Scientist: The target is sterol carrier protein 2 from the Culex pipiens complex: MSLKSDEVFAKIAKRLENIDPANRQVQQVYKFRITKDGKVVKNWVMDLKAVKLTESDGDAEATLIMDDEIMFAIGTGAMPAKEAMAQDKMEVEGQVELIFLLEPFIASLK

The starting antibody Fv, numbered sequentially along each chain, is: VH: QVQLVQSGAEVKETGESLNISCKVSGNRFTNYAISWVRQMPGNGLEWMGRILFRDSYTNYRPSFQGHVTISADKSTSTAYLQWRSLKASDTAMYYCARQLASKYKNQYYYWTFLIWGQGTMVTVSS VL: EIVMTQSPLTLPVTPGAPASISCRSSQSLVDSNGFNYLDWYLQKPGQSPQLLIYLASYRFSGVPDRFSGSGSGTDFTLKISRVEAEDVGVYYCMQYLKLDDFGQGTRLEIK

Folding the sequences together gives this model.
Amino acid sequence: MSLKSDEVFAKIAKRLENIDPANRQVQQVYKFRITKDGKVVKNWVMDLKAVKLTESDGDAEATLIMDDEIMFAIGTGAMPAKEAMAQDKMEVEGQVELIFLLEPFIASLK
Amino acid sequence: QVQLVQSGAEVKETGESLNISCKVSGNRFTNYAISWVRQMPGNGLEWMGRILFRDSYTNYRPSFQGHVTISADKSTSTAYLQWRSLKASDTAMYYCARQLASKYKNQYYYWTFLIWGQGTMVTVSS
Amino acid sequence: EIVMTQSPLTLPVTPGAPASISCRSSQSLVDSNGFNYLDWYLQKPGQSPQLLIYLASYRFSGVPDRFSGSGSGTDFTLKISRVEAEDVGVYYCMQYLKLDDFGQGTRLEIK
Repeated sequence: MSLKSDEVFAKIAKRLENIDPANRQVQQVYKFRITKDGKVVKNWVMDLKAVKLTESDGDAEATLIMDDEIMFAIGTGAMPAKEAMAQDKMEVEGQVELIFLLEPFIASLK
Repeated sequence: QVQLVQSGAEVKETGESLNISCKVSGNRFTNYAISWVRQMPGNGLEWMGRILFRDSYTNYRPSFQGHVTISADKSTSTAYLQWRSLKASDTAMYYCARQLASKYKNQYYYWTFLIWGQGTMVTVSS
Repeated sequence: EIVMTQSPLTLPVTPGAPASISCRSSQSLVDSNGFNYLDWYLQKPGQSPQLLIYLASYRFSGVPDRFSGSGSGTDFTLKISRVEAEDVGVYYCMQYLKLDDFGQGTRLEIK
């Protein structure tokens, strides 16, 4: 199934290919659960320790759950992640403070 | 547009019971907590306790344990602060505030008060 | 219970001048990931508190960049680079590492 957020995750994959391993700022494991109509339609694991992105329902230290359109808005800069959290557009499981380590990384995708 | 709407002002006498409410509107998820914060006249803010909506897990400041009860109704998205017997020293403004909450490896994590209710003034005369 | 101590308790400031508010905790607020669990809130006259700074140094959405937070462990500072009339109110620090505790508040006044 083709999702709007697939474009964002393609940018993430390219960004990870170009990361200098010696200059990594964030070394956490994140999972993104993408929903449509309240149902999970895709899972991504962004492993910033191994510097890879996989489509999988694997383990992570923090899991972000949001609609496809919300992920697209965040990844394209149309919506700040802080606003999504404050306005209940995103559910978070695990170590919630780890989300704030991602903000510079997400901004760099633009 | 998550909003916290509190019940109206109350004028009560010492010894009476009271239940004030905090309704969450625009909410999609239950992984959050509602905290209650007291502000006595001319004084600062004082955290009283909180409830996590998902499982009704509560925490109290020890000085409030046994004096107030914090509860929630998931079907109406409403949190409550309740006294069985009011004291004159309960005269204060009471705020509710929403914070993100999660459970990870049997530990609860709570984060920042992002959204506040408008306050409920409670006046207790002797 | 973590005791949070603010200074000064009252801060008169000339419009356009900088302001600095100190917050000290009785215990370290640093977790194992290096985060400092300290917020700054502003309560304007007649209003509910509003978040300014979270995790010691992160500005909340919509907060002007003249507000900045710094510090680590037990010592924290809120700075306003150029005070404006709309900044009048009471500023509170709050720890949220172990339950939640507010400082006494700092009342900022325009002189």

Colleague: All structures and binding effects here are computed, not measured.

Scientist: Say we make VL D31N/N33K. VL D31 sits near the target's like-charged E97, and VL N33 grazes Q95, E97 and L98. Gain, loss, or no real change?

Colleague: No real change is predicted, so we keep the starting design. VL N31 hydrogen-bonds to target E97 and VL K33 pairs with E61, but lost CDR-L2 contacts may offset that.

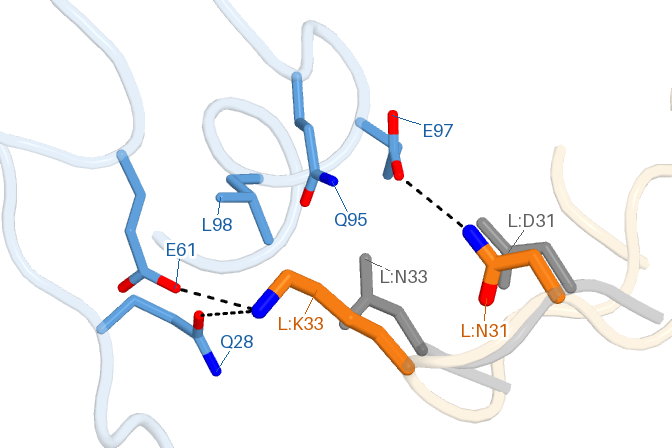
VL D31N/N33K near target E61, Q95 and E97, with old side chains gray, new ones orange and target residues blue. Each close-up shows one of several predicted models, with close polar atoms joined by dashes; the description keeps to bonds found in a majority of the models.

Scientist: VH R28, in CDR-H1, forms a salt bridge with target D67 and a backbone hydrogen bond to D88. Is binding impaired by R28K?

Colleague: No, it's predicted to be preserved, though the edit isn't kept. Only the backbone bond remains, suggesting the bridge adds little.

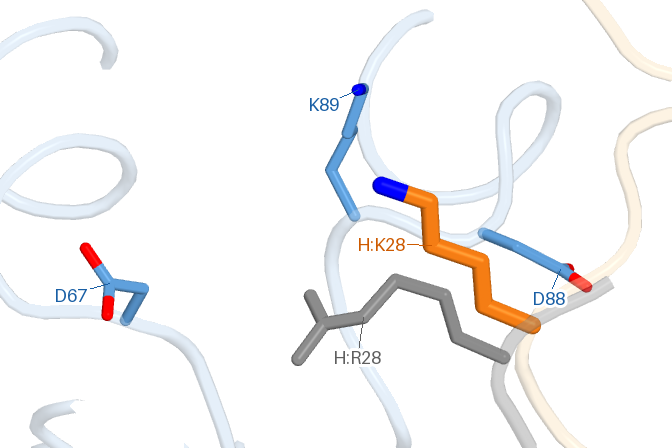
VH R28K beside target D67, D88 and K89.

Scientist: Take VH R28M with VL Y37R/F60L. Besides those VH R28 contacts, VL Y37 hydrogen-bonds to target E97 and VL F60 rests on A86. Does the binder bind more or less avidly?

Colleague: Apparently neither in the model, so nothing carries forward. VH M28 only brushes target D88 and VL L60 shifts to K82. VL R37 forms a salt bridge with E97, plausibly replacing the tyrosine's bond.

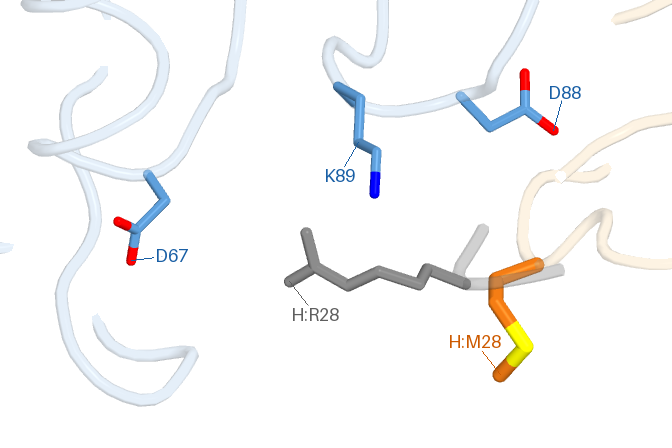
VH R28M beside target D67, D88 and K89.

Scientist: VH L114, in CDR-H3, lies against target A86, and VL N33 has only its glancing contacts. How would VH L114W with VL N33K fare?

Colleague: It's predicted to do better, and becomes the working design. VH W114 covers target M85 and A86, VL K33 leans on L98, and VH K105 gains a bridge to D59. Broader nonpolar packing may help, but neither edit is isolated.

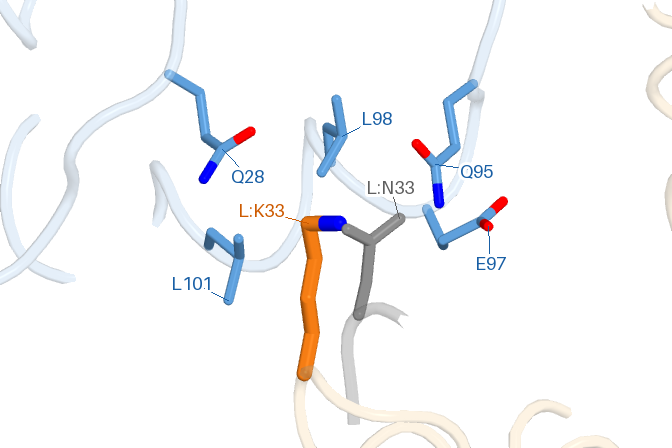
VL N33K among target Q28, Q95, E97, L98 and L101.

Scientist: VL F35, in CDR-L1, sits against target E97 and L101. Any binding benefit from F35W?

Colleague: None; it's a predicted liability and is dropped. Tryptophan keeps only target L101, while VL Y58 leaves F100 and VL S61 loses its bond to E83. The bigger ring probably displaces the light chain.

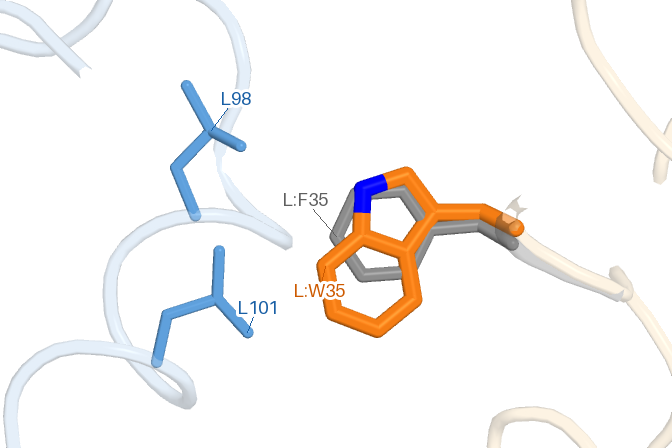
VL F35W near target L98 and L101, with the old binder overlaid on the new pose.

Scientist: VH R98 forms a salt bridge with target D88, and VL S61 hydrogen-bonds to E83. With VH R98S and VL S61W, gain, loss, or no change?

Colleague: A large predicted loss, so both are discarded. No reliable pose emerges. Losing either polar link to an acid could be responsible, as could the tryptophan's bulk.

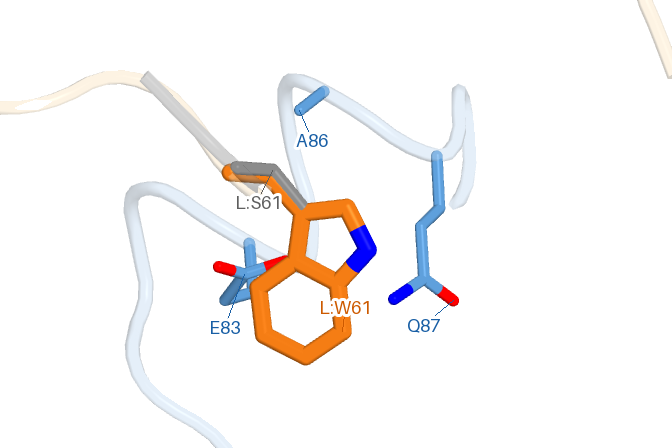
VL S61W near target E83, A86 and Q87, with the variant overlaid on the earlier pose.

Scientist: Those positions change again in VH R98Y/Y109T with VL S61N. VH Y109 lies on the target's G94–Q95 loop. Is binding impaired?

Colleague: Yes, severely in the prediction, and the working design stands. The model finds no convincing complex. Tyrosine cannot supply the arginine's charge, but the other edits may share the blame.

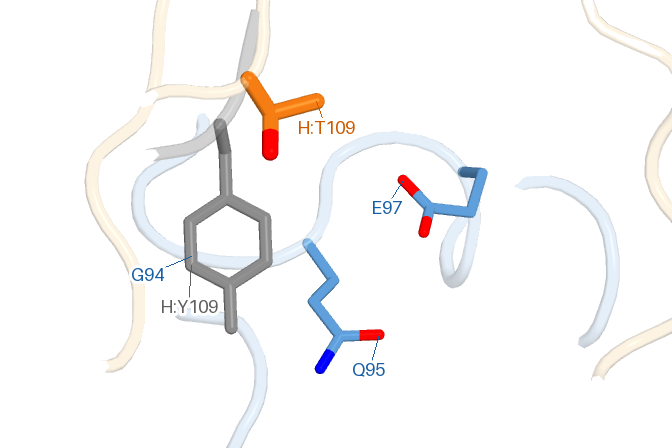
VH Y109T near target G94, Q95 and E97.

Scientist: VH R54, in CDR-H2, pairs with E93 on a target strand. After R54K, does it bind more or less avidly?

Colleague: More avidly, the model suggests, and we keep it. Lysine retains the charge yet hardly reaches target E93, so the contacts don't explain the gain.

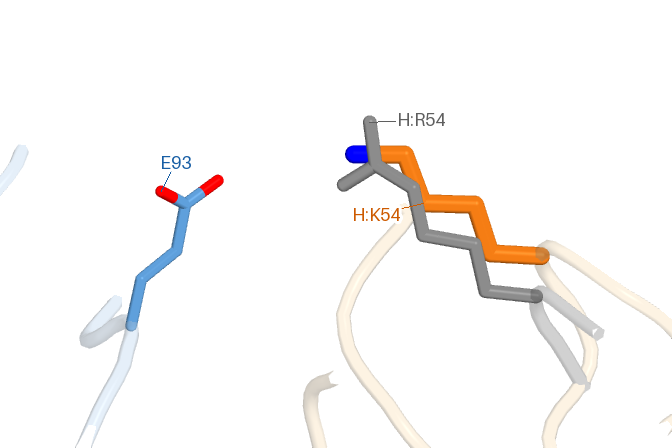
VH R54K beside target E93.

Scientist: VH T30 makes a backbone bond to target E91. VH Y104 bonds to the backbone of A60 and lies on G94, while VL L99 has no lasting contact. How would VH T30D/Y104S with VL L99G fare?

Colleague: Likely better, by prediction, and all three join the working design. VH D30 keeps the backbone bond, VH S104 skims target G94, and VL G99 stays clear. VH K54 now bridges to E93, which may contribute, though no single edit earns the credit.

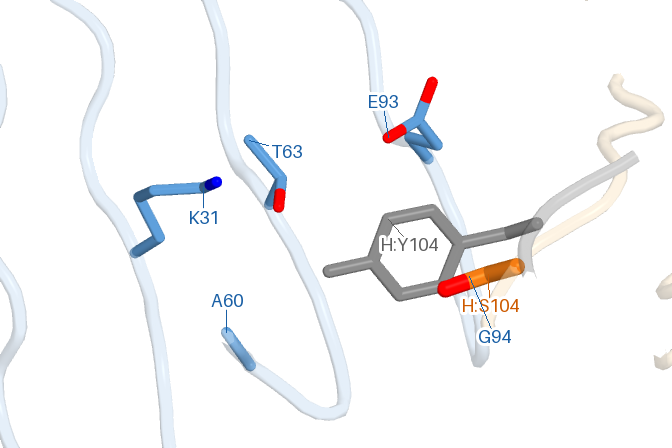
VH Y104S near target A60, E93 and G94.

Scientist: VH L100 presses on target M85, and VL S61 now only grazes E83 and A86. Any benefit from VH L100I with VL S61N?

Colleague: None; predicted binding falls sharply, so we drop them. Their own contacts change little, but VH N31 loses its backbone bond to target E91 and VH K54 its bridge to E93. Either new shape might nudge the binder off that strand.

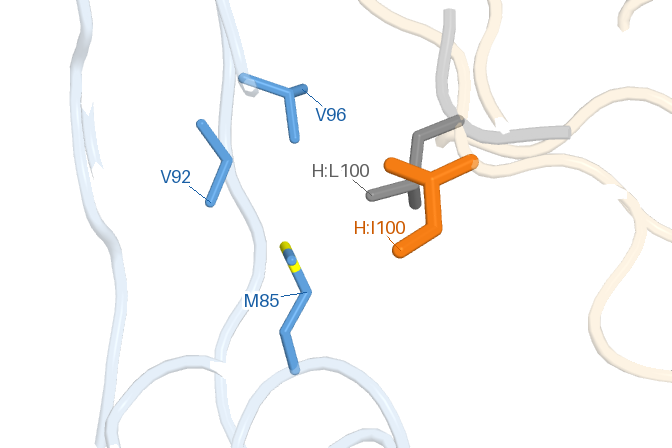
VH L100I near target M85, V92 and V96.

Scientist: Say we make VH S104N/Y109H, where the serine skims target G94 and the tyrosine covers G94 and Q95. Gain, loss, or no change?

Colleague: A large predicted loss, and neither stays. VH N104 brushes target Q95, VH H109 loses steady contact, and VH N31 gives up bonds to E91 and E93. The smaller, more polar ring may cover this loop poorly.

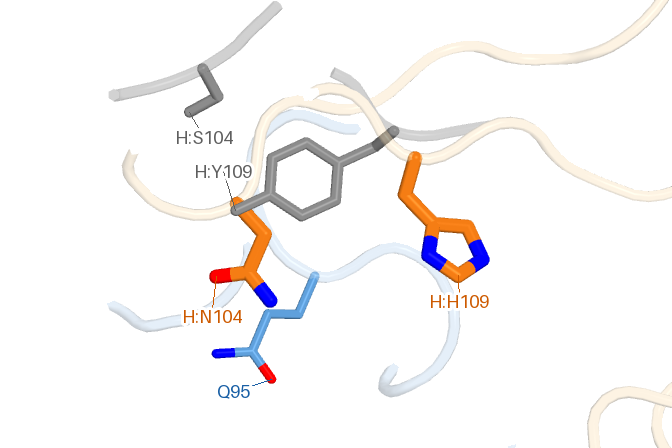
VH S104N/Y109H near target Q95, with the old binder overlaid on the new pose.

Scientist: VH R28 now bonds to the backbone of target D88, and VL S61 still grazes E83 and A86. Is binding impaired by VH R28W with VL S61G?

Colleague: Yes, heavily, the model says, and both are set aside. There's no trustworthy pose to inspect. Tryptophan might crowd the target's loop, or glycine might loosen CDR-L2.

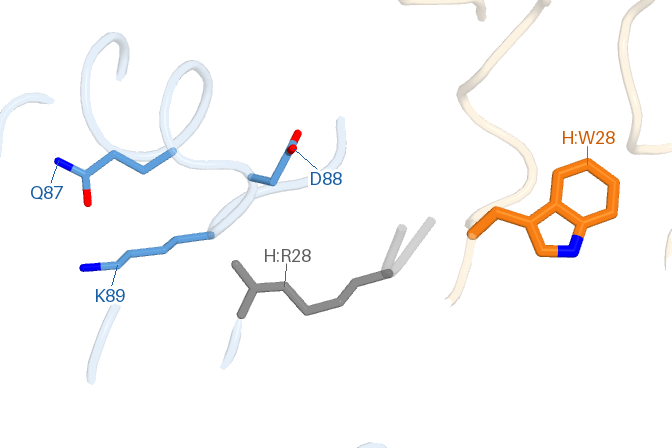
VH R28W near target Q87, D88 and K89, with the variant overlaid on the earlier pose.

Scientist: VH D30 has its backbone bond to target E91, VL K33 touches Q28 and L98, and framework VL Y54 meets F100. After VH D30E with VL K33L/Y54H, more or less avid?

Colleague: More avid, it seems from the prediction, making this the working design. The edited residues keep target E91, Q28 and F100, though not L98. VH K105 gains a bond to the backbone of A60 and VL F60 settles on A86, so the benefit may be indirect.

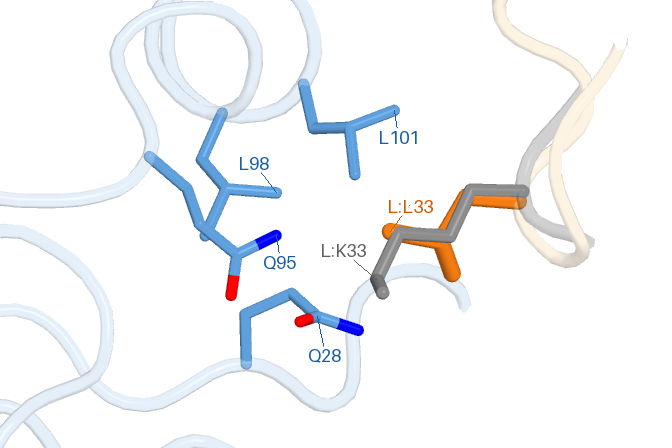
VL K33L among target Q28, Q95, L98 and L101.

Scientist: VH N31 hydrogen-bonds to target E91 and E93, VL F35 covers E97, F100 and L101, and VL Y37 bonds to E97. How would VH N31R with VL F35D/Y37F fare?

Colleague: Likely far worse, by prediction, with no dependable pose, so we keep none. Aspartate would put an acid beside target E97 and nonpolar residues, phenylalanine lacks the bonding hydroxyl, and arginine may not fit. Any could matter.

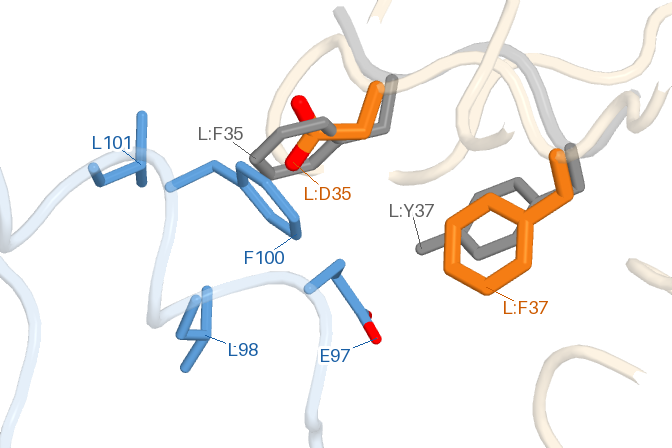
VL F35D/Y37F near target E97, L98, F100 and L101, with the variant overlaid on the earlier pose.

Scientist: In CDR-H3, VH L100 meets target M85, VH S102 touches E93 and bonds to the backbone of G94, and VH W111 covers V96, E97 and F100. Any benefit from VH L100M/S102F/W111Y?

Colleague: None; they're a major predicted liability and are dropped. The model can't place the binder with confidence. Perhaps phenylalanine overfills the serine's space, or tyrosine covers too little of the helix.

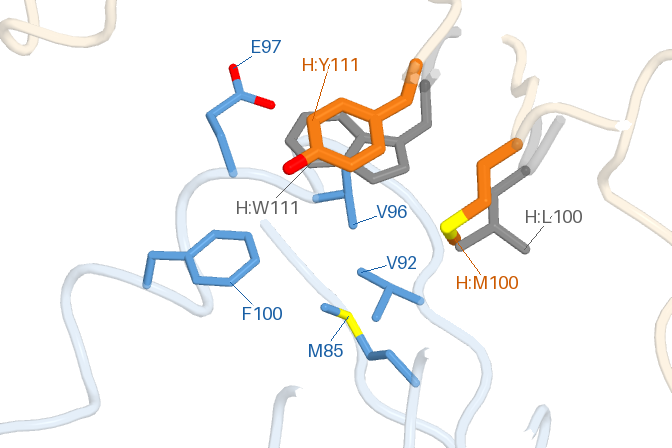
VH L100M/W111Y near target M85, V92, V96, E97 and F100.

Scientist: VL Y37 both lies against target E97 and hydrogen-bonds to it. With Y37N alone, gain, loss, or no change?

Colleague: A large predicted loss, so tyrosine stays. Asparagine scarcely reaches target E97, and new VH contacts with D67 and D88 don't compensate. Since arginine was tolerated alongside other edits, this position probably needs a long hydrogen-bond donor.

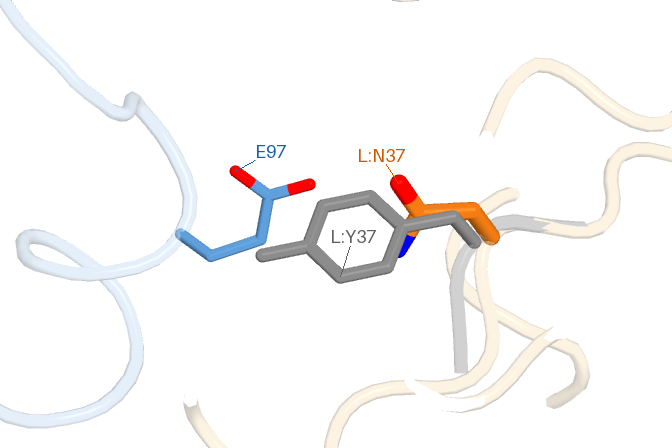
VL Y37N beside target E97.

Scientist: Which design comes out best overall?

Colleague: The one carrying VH T30E/R54K/Y104S/L114W and VL N33L/Y54H/L99G. It has a confidently modelled interface and is predicted to bind far better than the start: VH: QVQLVQSGAEVKETGESLNISCKVSGNRFENYAISWVRQMPGNGLEWMGRILFKDSYTNYRPSFQGHVTISADKSTSTAYLQWRSLKASDTAMYYCARQLASKSKNQYYYWTFWIWGQGTMVTVSS VL: EIVMTQSPLTLPVTPGAPASISCRSSQSLVDSLGFNYLDWYLQKPGQSPQLLIHLASYRFSGVPDRFSGSGSGTDFTLKISRVEAEDVGVYYCMQYLKGDDFGQGTRLEIK

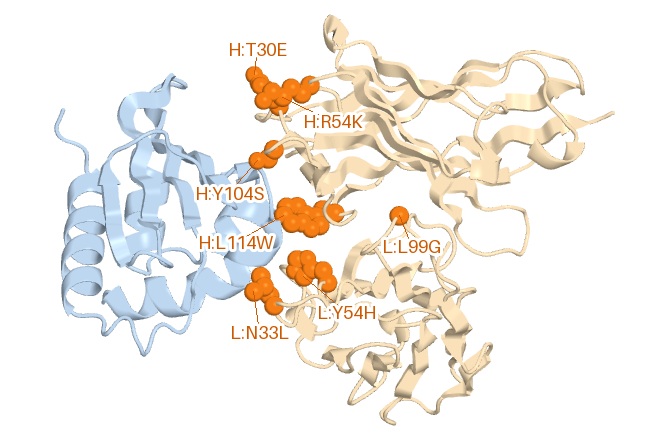
The whole final complex, with the target pale blue, the binder pale orange and side chains that differ from the start as orange spheres.

Scientist: What does this target want from a binder?

Colleague: The predictions favor polar partners for its acids: VH R98 for D88, VH N31 and K54 for E91 and E93, and a long donor like VL Y37 for E97. They favor nonpolar cover on its helices, with VH L100 and W114 around M85 and A86, and VH W111 and VL F35 across V96, F100 and L101. Along the target's G94–Q95 loop, they favor a small VH S102 and the ring of VH Y109.

The clearest things to avoid are shortening VL Y37 and enlarging VL F35. Every variant replacing VL S61 or VH R98, L100 or Y109 also does far worse in the model, though always with other edits present. VH R28 tolerates lysine or methionine, and an extra salt bridge doesn't guarantee a predicted gain.